The target is a SnoaL-like domain-containing protein from Actinomycetes, possibly a single domain of a longer chain. Its binding site is a largely hydrophobic pocket formed by helices and strands and bordered by loops. The binder is a nanobody.

Target sequence: MTEKDMKALVERMYAAAMAGDVDAVDEIFAPGFYSHPMGTTGVEAVKNAWREILARYPELRVEADQMVAEGDTVAVRASVYPRPGADGEPAALLEMMRVEDGRIAELWAASNVSLR

Starting nanobody: QVQLQESGGGLVQPGGSLRLSCAASGFTFSDSEMNWVRQAPEKGLEWVSAISSNGGYTYYKDSVKGRFTVSRDNAKNTLYLQMNSLKPEDAAQYYCAKSIFTSVGVALYRGQGTQVTVSS

Predicted starting complex, target first:
């Protein structure tokens, strides 16, 4: 999988998350996907998370500001725009994703906690 | 290092009141949405309440609305939960939690908790 193809996969992931498109989860994530920030294995946790995020934060947006890829891994610097009722500027989100067989297999995250 | 220390739990009769506190350090408390979550024996974590970083917005699970009040003092880096009209189903270990957004979920960093017991 090329560097360009991996970046496109990650862009598709963010778009699907913002749309709450849980049907796309099986195409984007590997069946054994491991989420380090959530401590979960499998795609059902991702589907539940996207349903909850959409329900609680319908105006929340993630914009990928920069992507870098090396080997099987994509790292993203992203901006997260505020939740309803929060004051303040977008939070910074750093995510790193390992890609395997055309799907996201593993994810690490760090987030700016300023959701004012 | 995010550090959260809950206190104020105890034994109370049905209808009684307790005020929980959570001392926070290791992060910019005034920039963070904060949460209370609870866990009864052999149950999963249950979200109870949230408060925005400046305290302007509060959110409650339906079963505690009107009985529980979340508040914060950003000058003291402290989160509070005032619990009134306590019921046996409120008995649980209560945790304060800092939420962090990720594309695959909202991660919760919590303290060790404080026990609330409701019995006659």
């Amino acid at each position: 999988m090329t560097e360009k193809d991996m970046k496109a996969l990650v862009e598709r992931m963010y778009a699907a998350a913002m749309a709450g498109d849980v049907d796309a989860v099986d195409e984007i994530f590997a069946p054994g996907f491991y989420s380090h920030p959530m401590g979960t294995t499998g795609v059902e946790a991702v589907k539940n998370a996207w349903r909850e995020i959409l329900a609680r934060y319908p105006e929340l947006r993630v914009e990928a500001d920069q992507m870098v890829a090396e080997g099987d891994t994509v790292a993203v610097r992203a901006s997260v725009y505020p939740r309803p009722g929060a004051d303040g500027e977008p939070a910074a989100l750093l995510e790193m994703m390992r890609v395997e067989d055309g799907r996201i297999a593993e994810l690490w995250a760090a987030s700016n906690v300023s959701l004012r | 290092q995010v550090q959260l220390q809950e206190s104020g739990g105890g034994l109370v009769q049905p209808g009684g009141s307790l005020r929980l506190s959570c001392a926070a350090s290791g992060f910019t408390f005034s920039d963070s949405e904060m949460n209370w979550v609870r866990q009864a024996p052999e149950k999963g974590l249950e979200w109870v309440s949230a408060i925005s970083s400046n305290g302007g917005y509060t959110y409650y699970k339906d079963s505690v609305k009107g009985r529980f009040t979340v508040s914060r003092d950003n000058a003291k880096n402290t989160l509070y939960l005032q619990m009134n009209s306590l019921k046996p189903e409120d008995a649980a270990q209560y945790y304060c939690a800092k939420s962090i957004f990720t594309s695959v979920g909202v991660a919760l960093y919590r303290g060790q908790g404080t026990q609330v017991t409701v019995s006659s």

All structures here are modeled, so every effect on binding is a prediction rather than a measurement. Numbering runs sequentially along each chain and follows no antibody scheme.

At the start, the nanobody's CDR3 loop supplies most of the contacts, with F101, T102, S103 and V104 against the pocket's lining. Each variant makes one replacement in the best design so far, called the reference, and is compared with it.

## Variant 1: N35D

N35, in the binder's CDR1, only grazes target R56. Replacing it with aspartate leaves computed binding about the same. D35 brushes target R83, and binder Y57 gains a contact with target A86, but the added charge seems to find no firm partner. The reference stays.

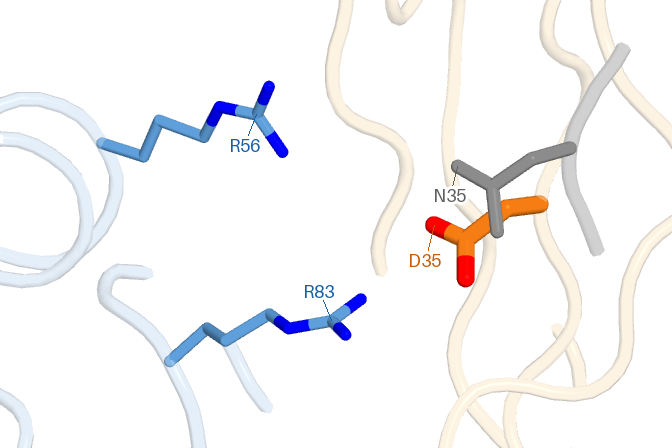
N35D near target R56 and R83, with the old side chain in gray, the new one in orange and target residues in blue. In every panel, a dashed line is a polar contact in that particular model; only those that persist from model to model count as bonds in the text.

## Variant 2: D31A

Alanine replaces CDR1 residue D31, which lies at the fringe of the target's C-terminal tail, S114 to R116. Predicted binding hardly moves, so D31 is kept. A31 has only a glancing contact with target N112, suggesting that neither side chain contributes much.

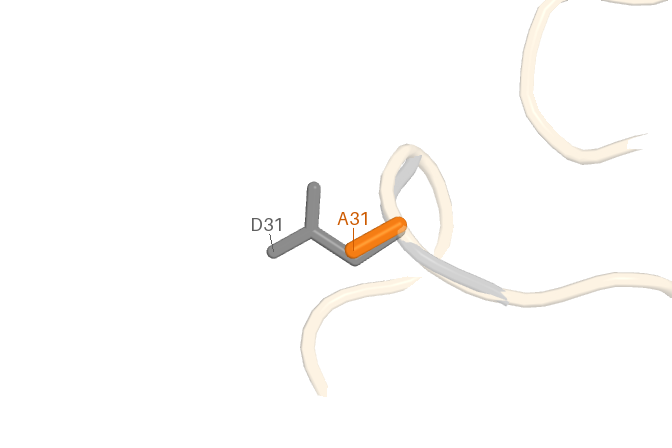
D31A, with the old binder overlaid on the new pose and no target residue close enough to draw.

## Variant 3: S103D

In CDR3, S103 rests against target M13 and Y14. Its backbone hydrogen-bonds to target W50 and E95, and its hydroxyl also bonds to E95. Aspartate here is predicted to weaken binding. The variant cannot be placed reliably, so its contacts are unknown, though a carboxylate beside E95 would probably be repelled.

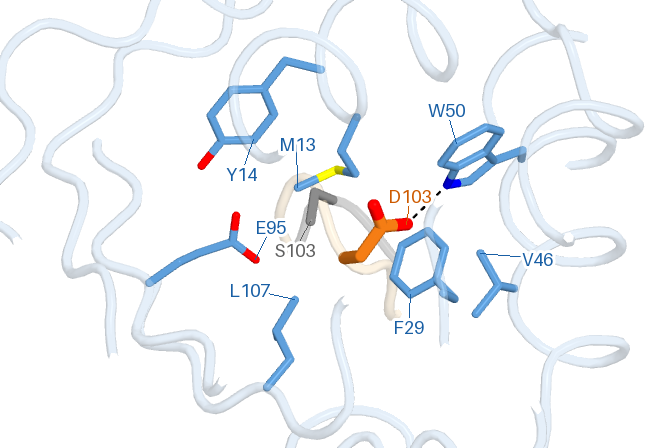
S103D among target residues including M13, Y14, W50 and E95.

## Variant 4: E33Y

The binder's E33, in CDR1, forms a salt bridge with target R56. With tyrosine in its place, computed binding goes up.

Y33 lies against target A86, S114, L115 and R116, with a backbone hydrogen bond to S114. Its neighbors join in: binder N35 bonds to the backbone of target L115, and binder N35 and A50 both meet R116. The broad ring probably helps seat the target's tail, which may be worth more than the salt bridge. E33Y is carried forward.

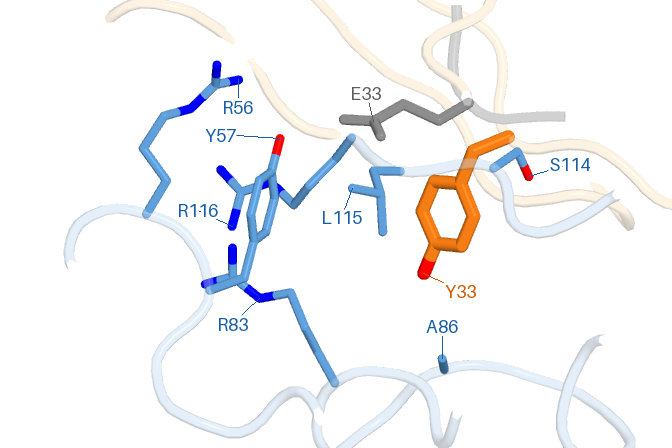
E33Y with target R56, A86 and the tail from S114 to R116.

## Variant 5: S99V

S99, in CDR3, touches target L115, and their backbones share a hydrogen bond. Valine is computed to be strongly unfavorable. V99 only skims target V113, binder Y33 loses its bond to target S114, and binder Y33 and N35 both lose target R116. A branched side chain may leave the tail too little room.

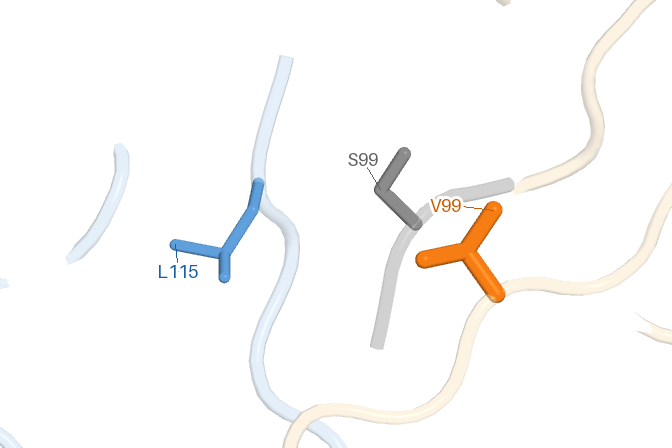
S99V beside target L115.

## Variant 6: Y59R

Arginine replaces Y59, a CDR2 residue that leans on target R116. The variant is expected to be a much weaker binder. R59 still touches R116, and binder A107 gains contact with target P37, but binder Y33 and N35 lose their hydrogen bonds to the tail. Repulsion between the arginines is a plausible cause.

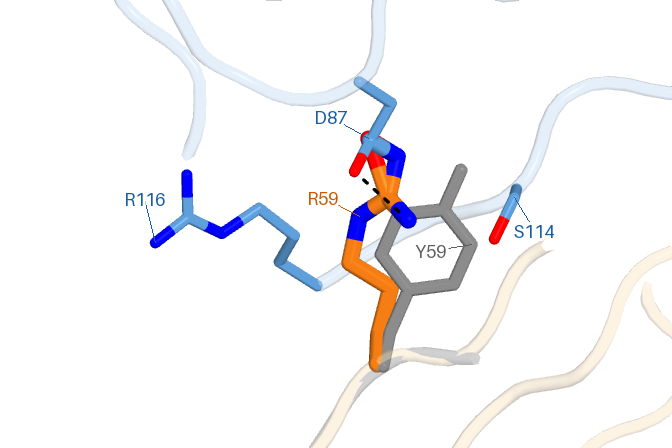
Y59R with target D87, S114 and R116, the old binder overlaid on the new pose.

## Variant 7: A107R

A107, in CDR3, scarcely reaches target P37 and M38. Arginine is predicted to strengthen binding. R107 hydrogen-bonds to the backbone of P37, its length apparently spanning a gap that alanine cannot. The reference now carries E33Y and A107R.

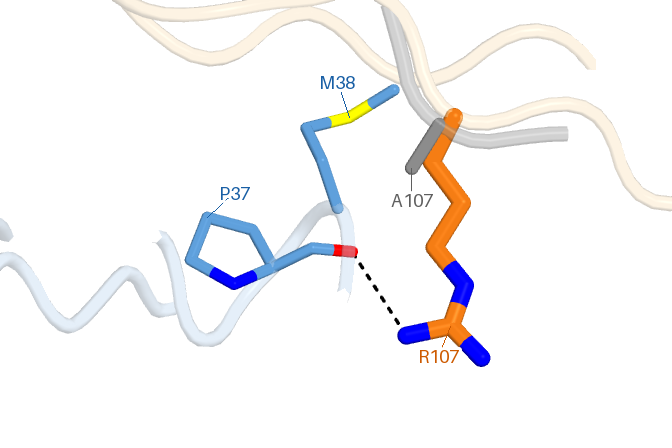
A107R beside target P37 and M38.

## Variant 8: S99Y

Tyrosine takes the place of binder S99, the backbone partner of target L115. Computed binding goes down sharply. Y99 makes only faint contact with target V113 and L115, and binder Y33 loses its hold on the tail. New contacts from binder W47 to target R116 and binder R107 to target M38 do not compensate. The ring is probably too bulky here.

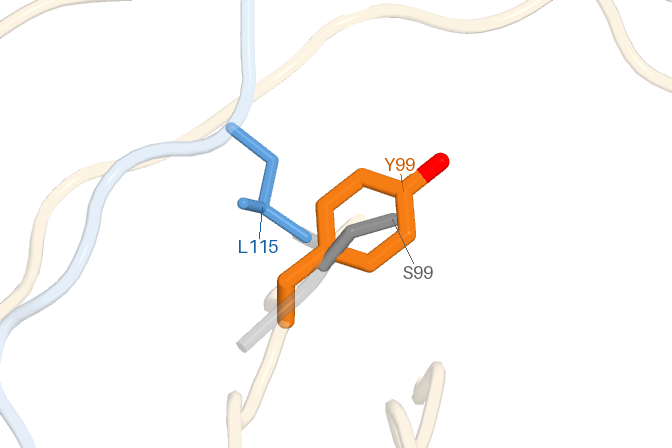
S99Y next to target L115.

## Variant 9: N35E

Binder N35 now bonds to the backbone of target L115 and touches R116. Glutamate is predicted to diminish binding greatly. The pose shifts, E35 merely brushes target Y57, and binder Y33 parts from target S114 and L115.

Glutamate is longer than asparagine and lacks its hydrogen-bond donor, either of which could unsettle the tail. Aspartate was tolerated earlier, but in a design where position 35 did not yet hold the tail.

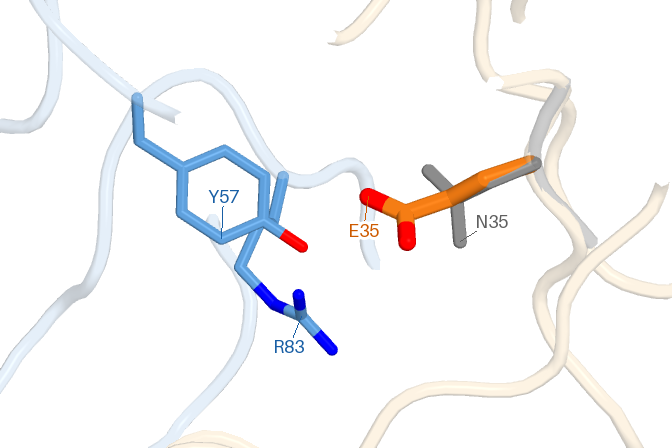
N35E with target Y57 and R83, the old binder overlaid on the new pose.

## Variant 10: S53N

S53, in CDR2, hydrogen-bonds to target D87 through both its backbone and its side chain. Asparagine is computed to be roughly neutral, and the reference is unchanged. N53 hardly touches D87, which suggests those bonds add little, perhaps because water can satisfy the same groups.

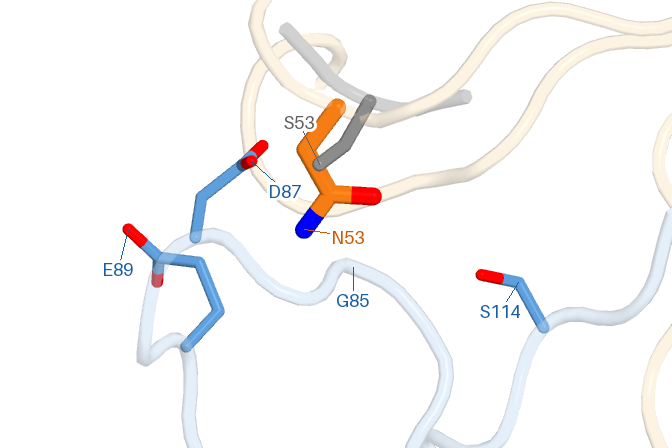
S53N near target G85, D87, E89 and S114.

## Variant 11: F101I

The binder's F101 nestles among target M18, I53, L60, V62, V80, L93, V113 and L115, while its backbone bonds to S111 and V113. Isoleucine is predicted to weaken binding severely. I101 keeps only the bond to S111, the pose shifts, and binder Y33 trades the tail for the backbone of target E89. Although hydrophobic, isoleucine seems unable to fill the space occupied by the flat ring.

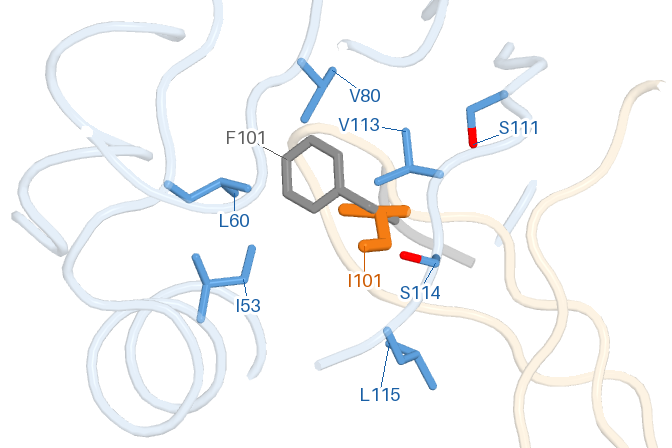
F101I among target residues including I53, L60, V80 and S111.

## Variant 12: S53G

Glycine replaces binder S53, removing the hydroxyl that bonds to target D87. This is predicted to boost binding. G53 has no steady contact with the target, so contacts do not explain the gain. Glycine may let CDR2 adopt a more comfortable backbone shape. S53G joins E33Y and A107R in the reference.

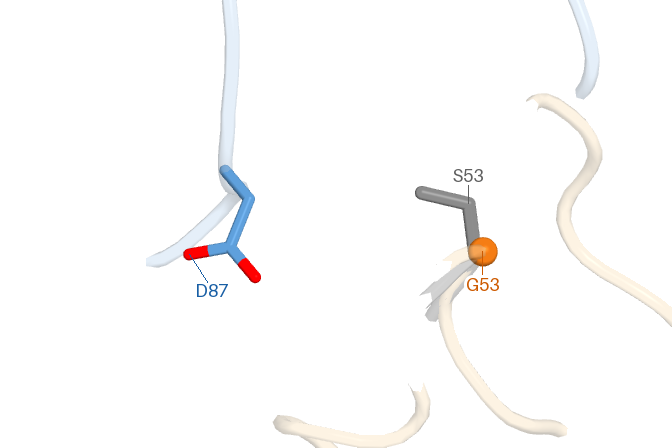
S53G beside target D87.

## Variant 13: S99E

Binder S99, still bonded backbone to backbone with target L115, becomes glutamate. The replacement is computed to be highly unfavorable. In a shifted pose, E99 forms a salt bridge with target R83 and hydrogen bonds with target Y57 and N112, while binder Y33 lets go of the tail. These new polar contacts apparently cannot repay the loss of the original arrangement.

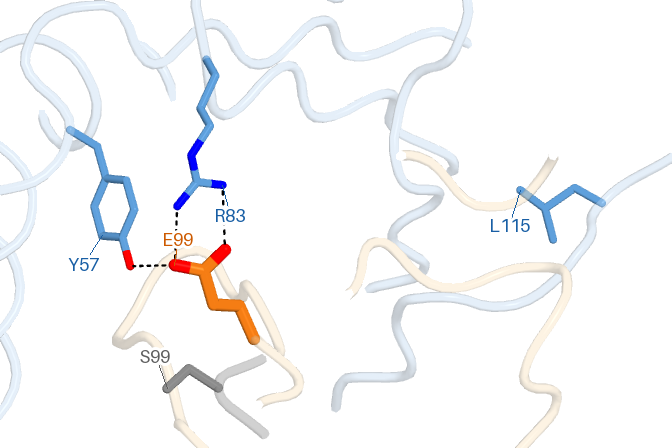
S99E with target Y57, R83 and L115.

## Variant 14: S99D

Aspartate, a shorter acid, replaces the same S99 opposite target L115. Computed binding goes down steeply. D99 bonds to target S114 instead, and binder Y33 again loses its tail contacts. Every replacement tried at 99 is larger than serine, which points to limited space.

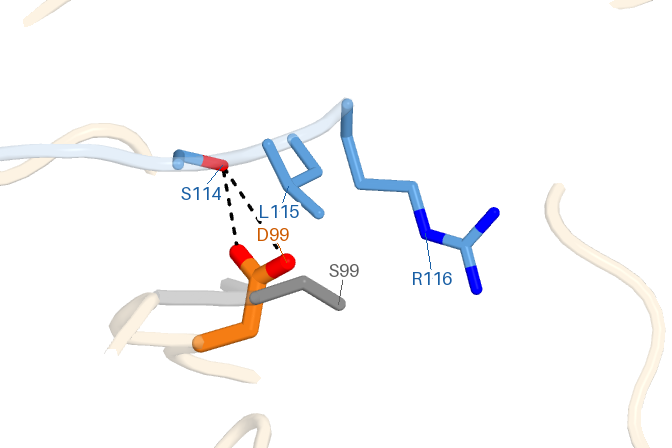
S99D alongside target S114, L115 and R116.

## Variant 15: Y59D

Binder Y59, lying against target R116, is changed to aspartate. The result is expected to be a weaker binder. D59 makes a salt bridge with R116, but binder R107 loses its contacts with target P37. Since both charges tried here fall short, R116 may be better served by an aromatic surface.

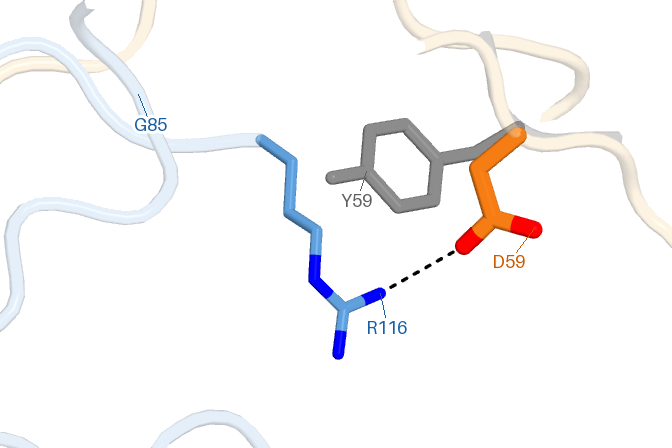
Y59D near target G85 and R116.

## Variant 16: F101I

Isoleucine replaces binder F101 in the reference that now includes G53, where the ring occupies the same hydrophobic pocket. It is predicted to diminish binding substantially. As before, the pose shifts and I101 retains just its backbone bond to target S111, while binder Y33 and N35 lose tail contacts. The ring appears to matter with either residue at 53.

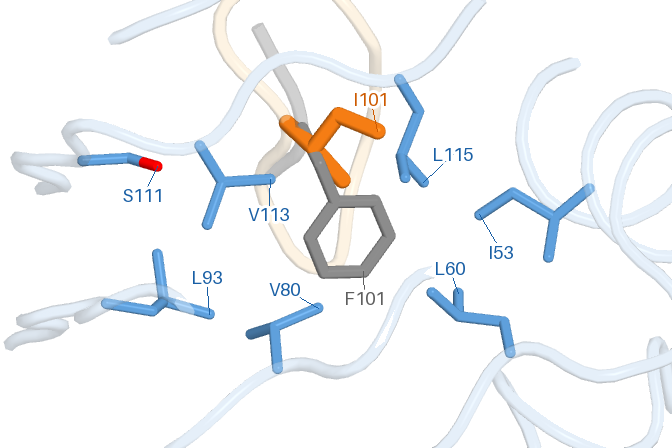
F101I with target residues including I53, L60, V80 and L93.

## Variant 17: I100L

I100, in CDR3, sits against target S111 and S114. Its isomer leucine is computed to be very unfavorable. L100 keeps S114 and exchanges S111 for target N112. So small a change in contacts does not explain so large an effect, though isoleucine's branching near the backbone may help shape the loop.

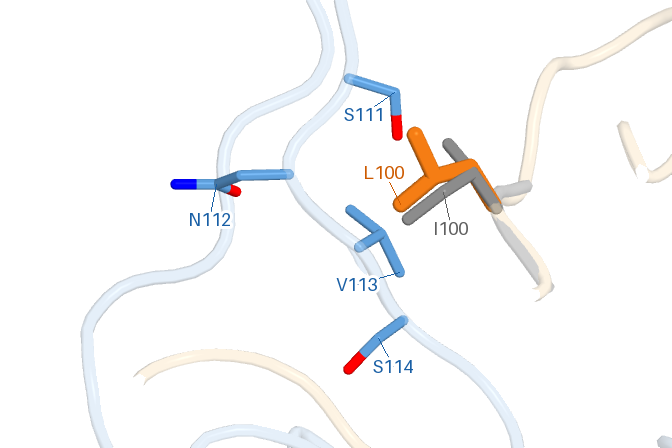
I100L along target S111, N112, V113 and S114.

## Variant 18: G105N

Asparagine replaces G105, a CDR3 residue in light contact with target M38 and A49. This is predicted to weaken binding greatly. N105 bonds to target S35 and presses on M38, but the pose shifts and binder Y33 loses its grip on the tail. The loop may need glycine's small size or flexibility to sit properly.

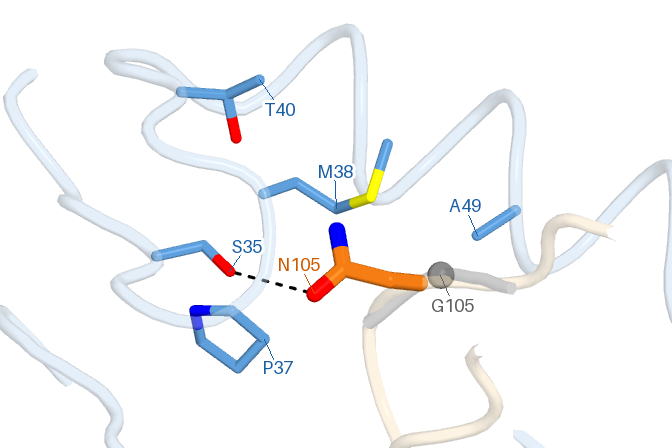
G105N near target S35, P37, M38, T40 and A49.

## Variant 19: S103Y

Binder S103, which touches target M13 and Y14 and bonds to W50 and E95, becomes tyrosine. This variant is expected to be a far weaker binder. It adopts a different pose, with Y103 against target V80, P82, A91 and L115. Together with S103D, this suggests that the original niche suits a small, uncharged hydrogen-bond donor.

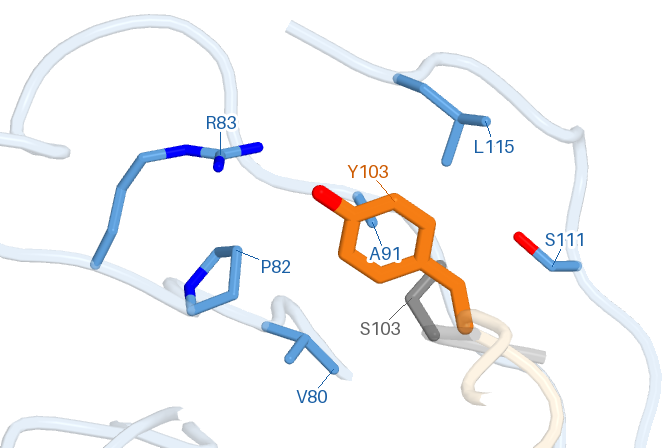
S103Y with target residues including V80, P82, A91 and L115, the old binder overlaid on the new pose.

## What this target wants

The best design overall is variant 12, which combines E33Y, S53G and A107R and is expected to be a much stronger binder than the start. Its interface is modeled with confidence.

Final nanobody: QVQLQESGGGLVQPGGSLRLSCAASGFTFSDSYMNWVRQAPEKGLEWVSAISGNGGYTYYKDSVKGRFTVSRDNAKNTLYLQMNSLKPEDAAQYYCAKSIFTSVGVRLYRGQGTQVTVSS

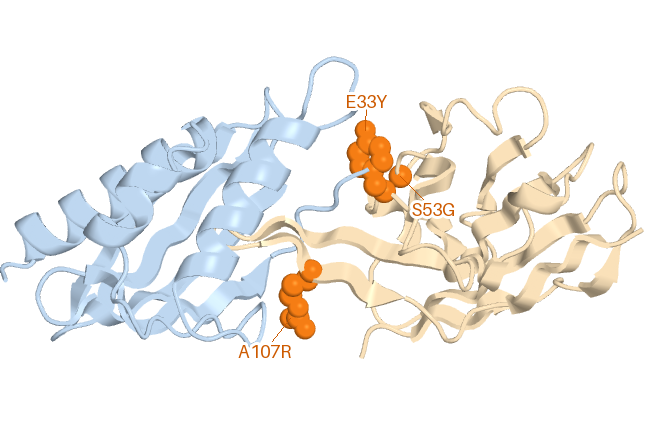
The whole final complex, with the target in pale blue, the binder in pale orange and side chains that differ from the start as orange spheres.

The predictions favor a CDR3 that fits the pocket closely: isoleucine at 100, an aromatic ring at 101, a small hydroxyl at 103 facing target E95, and glycine at 105. Binder T102, V104 and V106 add packing, though none was varied. A long hydrogen-bond donor at binder position 107 reaches the backbone of target P37.

They also favor holding the target's tail, S114 to R116. On the binder, that calls for tyrosines at 33 and 59, asparagine at 35 and a small serine at 99. Glycine is preferred at binder position 53, although it makes no steady contact.

The changes to avoid, by these predictions, are added bulk at binder positions 99, 103 and 105, charge at 59 or 103, glutamate at 35, and even conservative hydrophobic swaps at 100 and 101. A new hydrogen bond or salt bridge is a poor trade when it costs the fit in the pocket or the hold on the tail.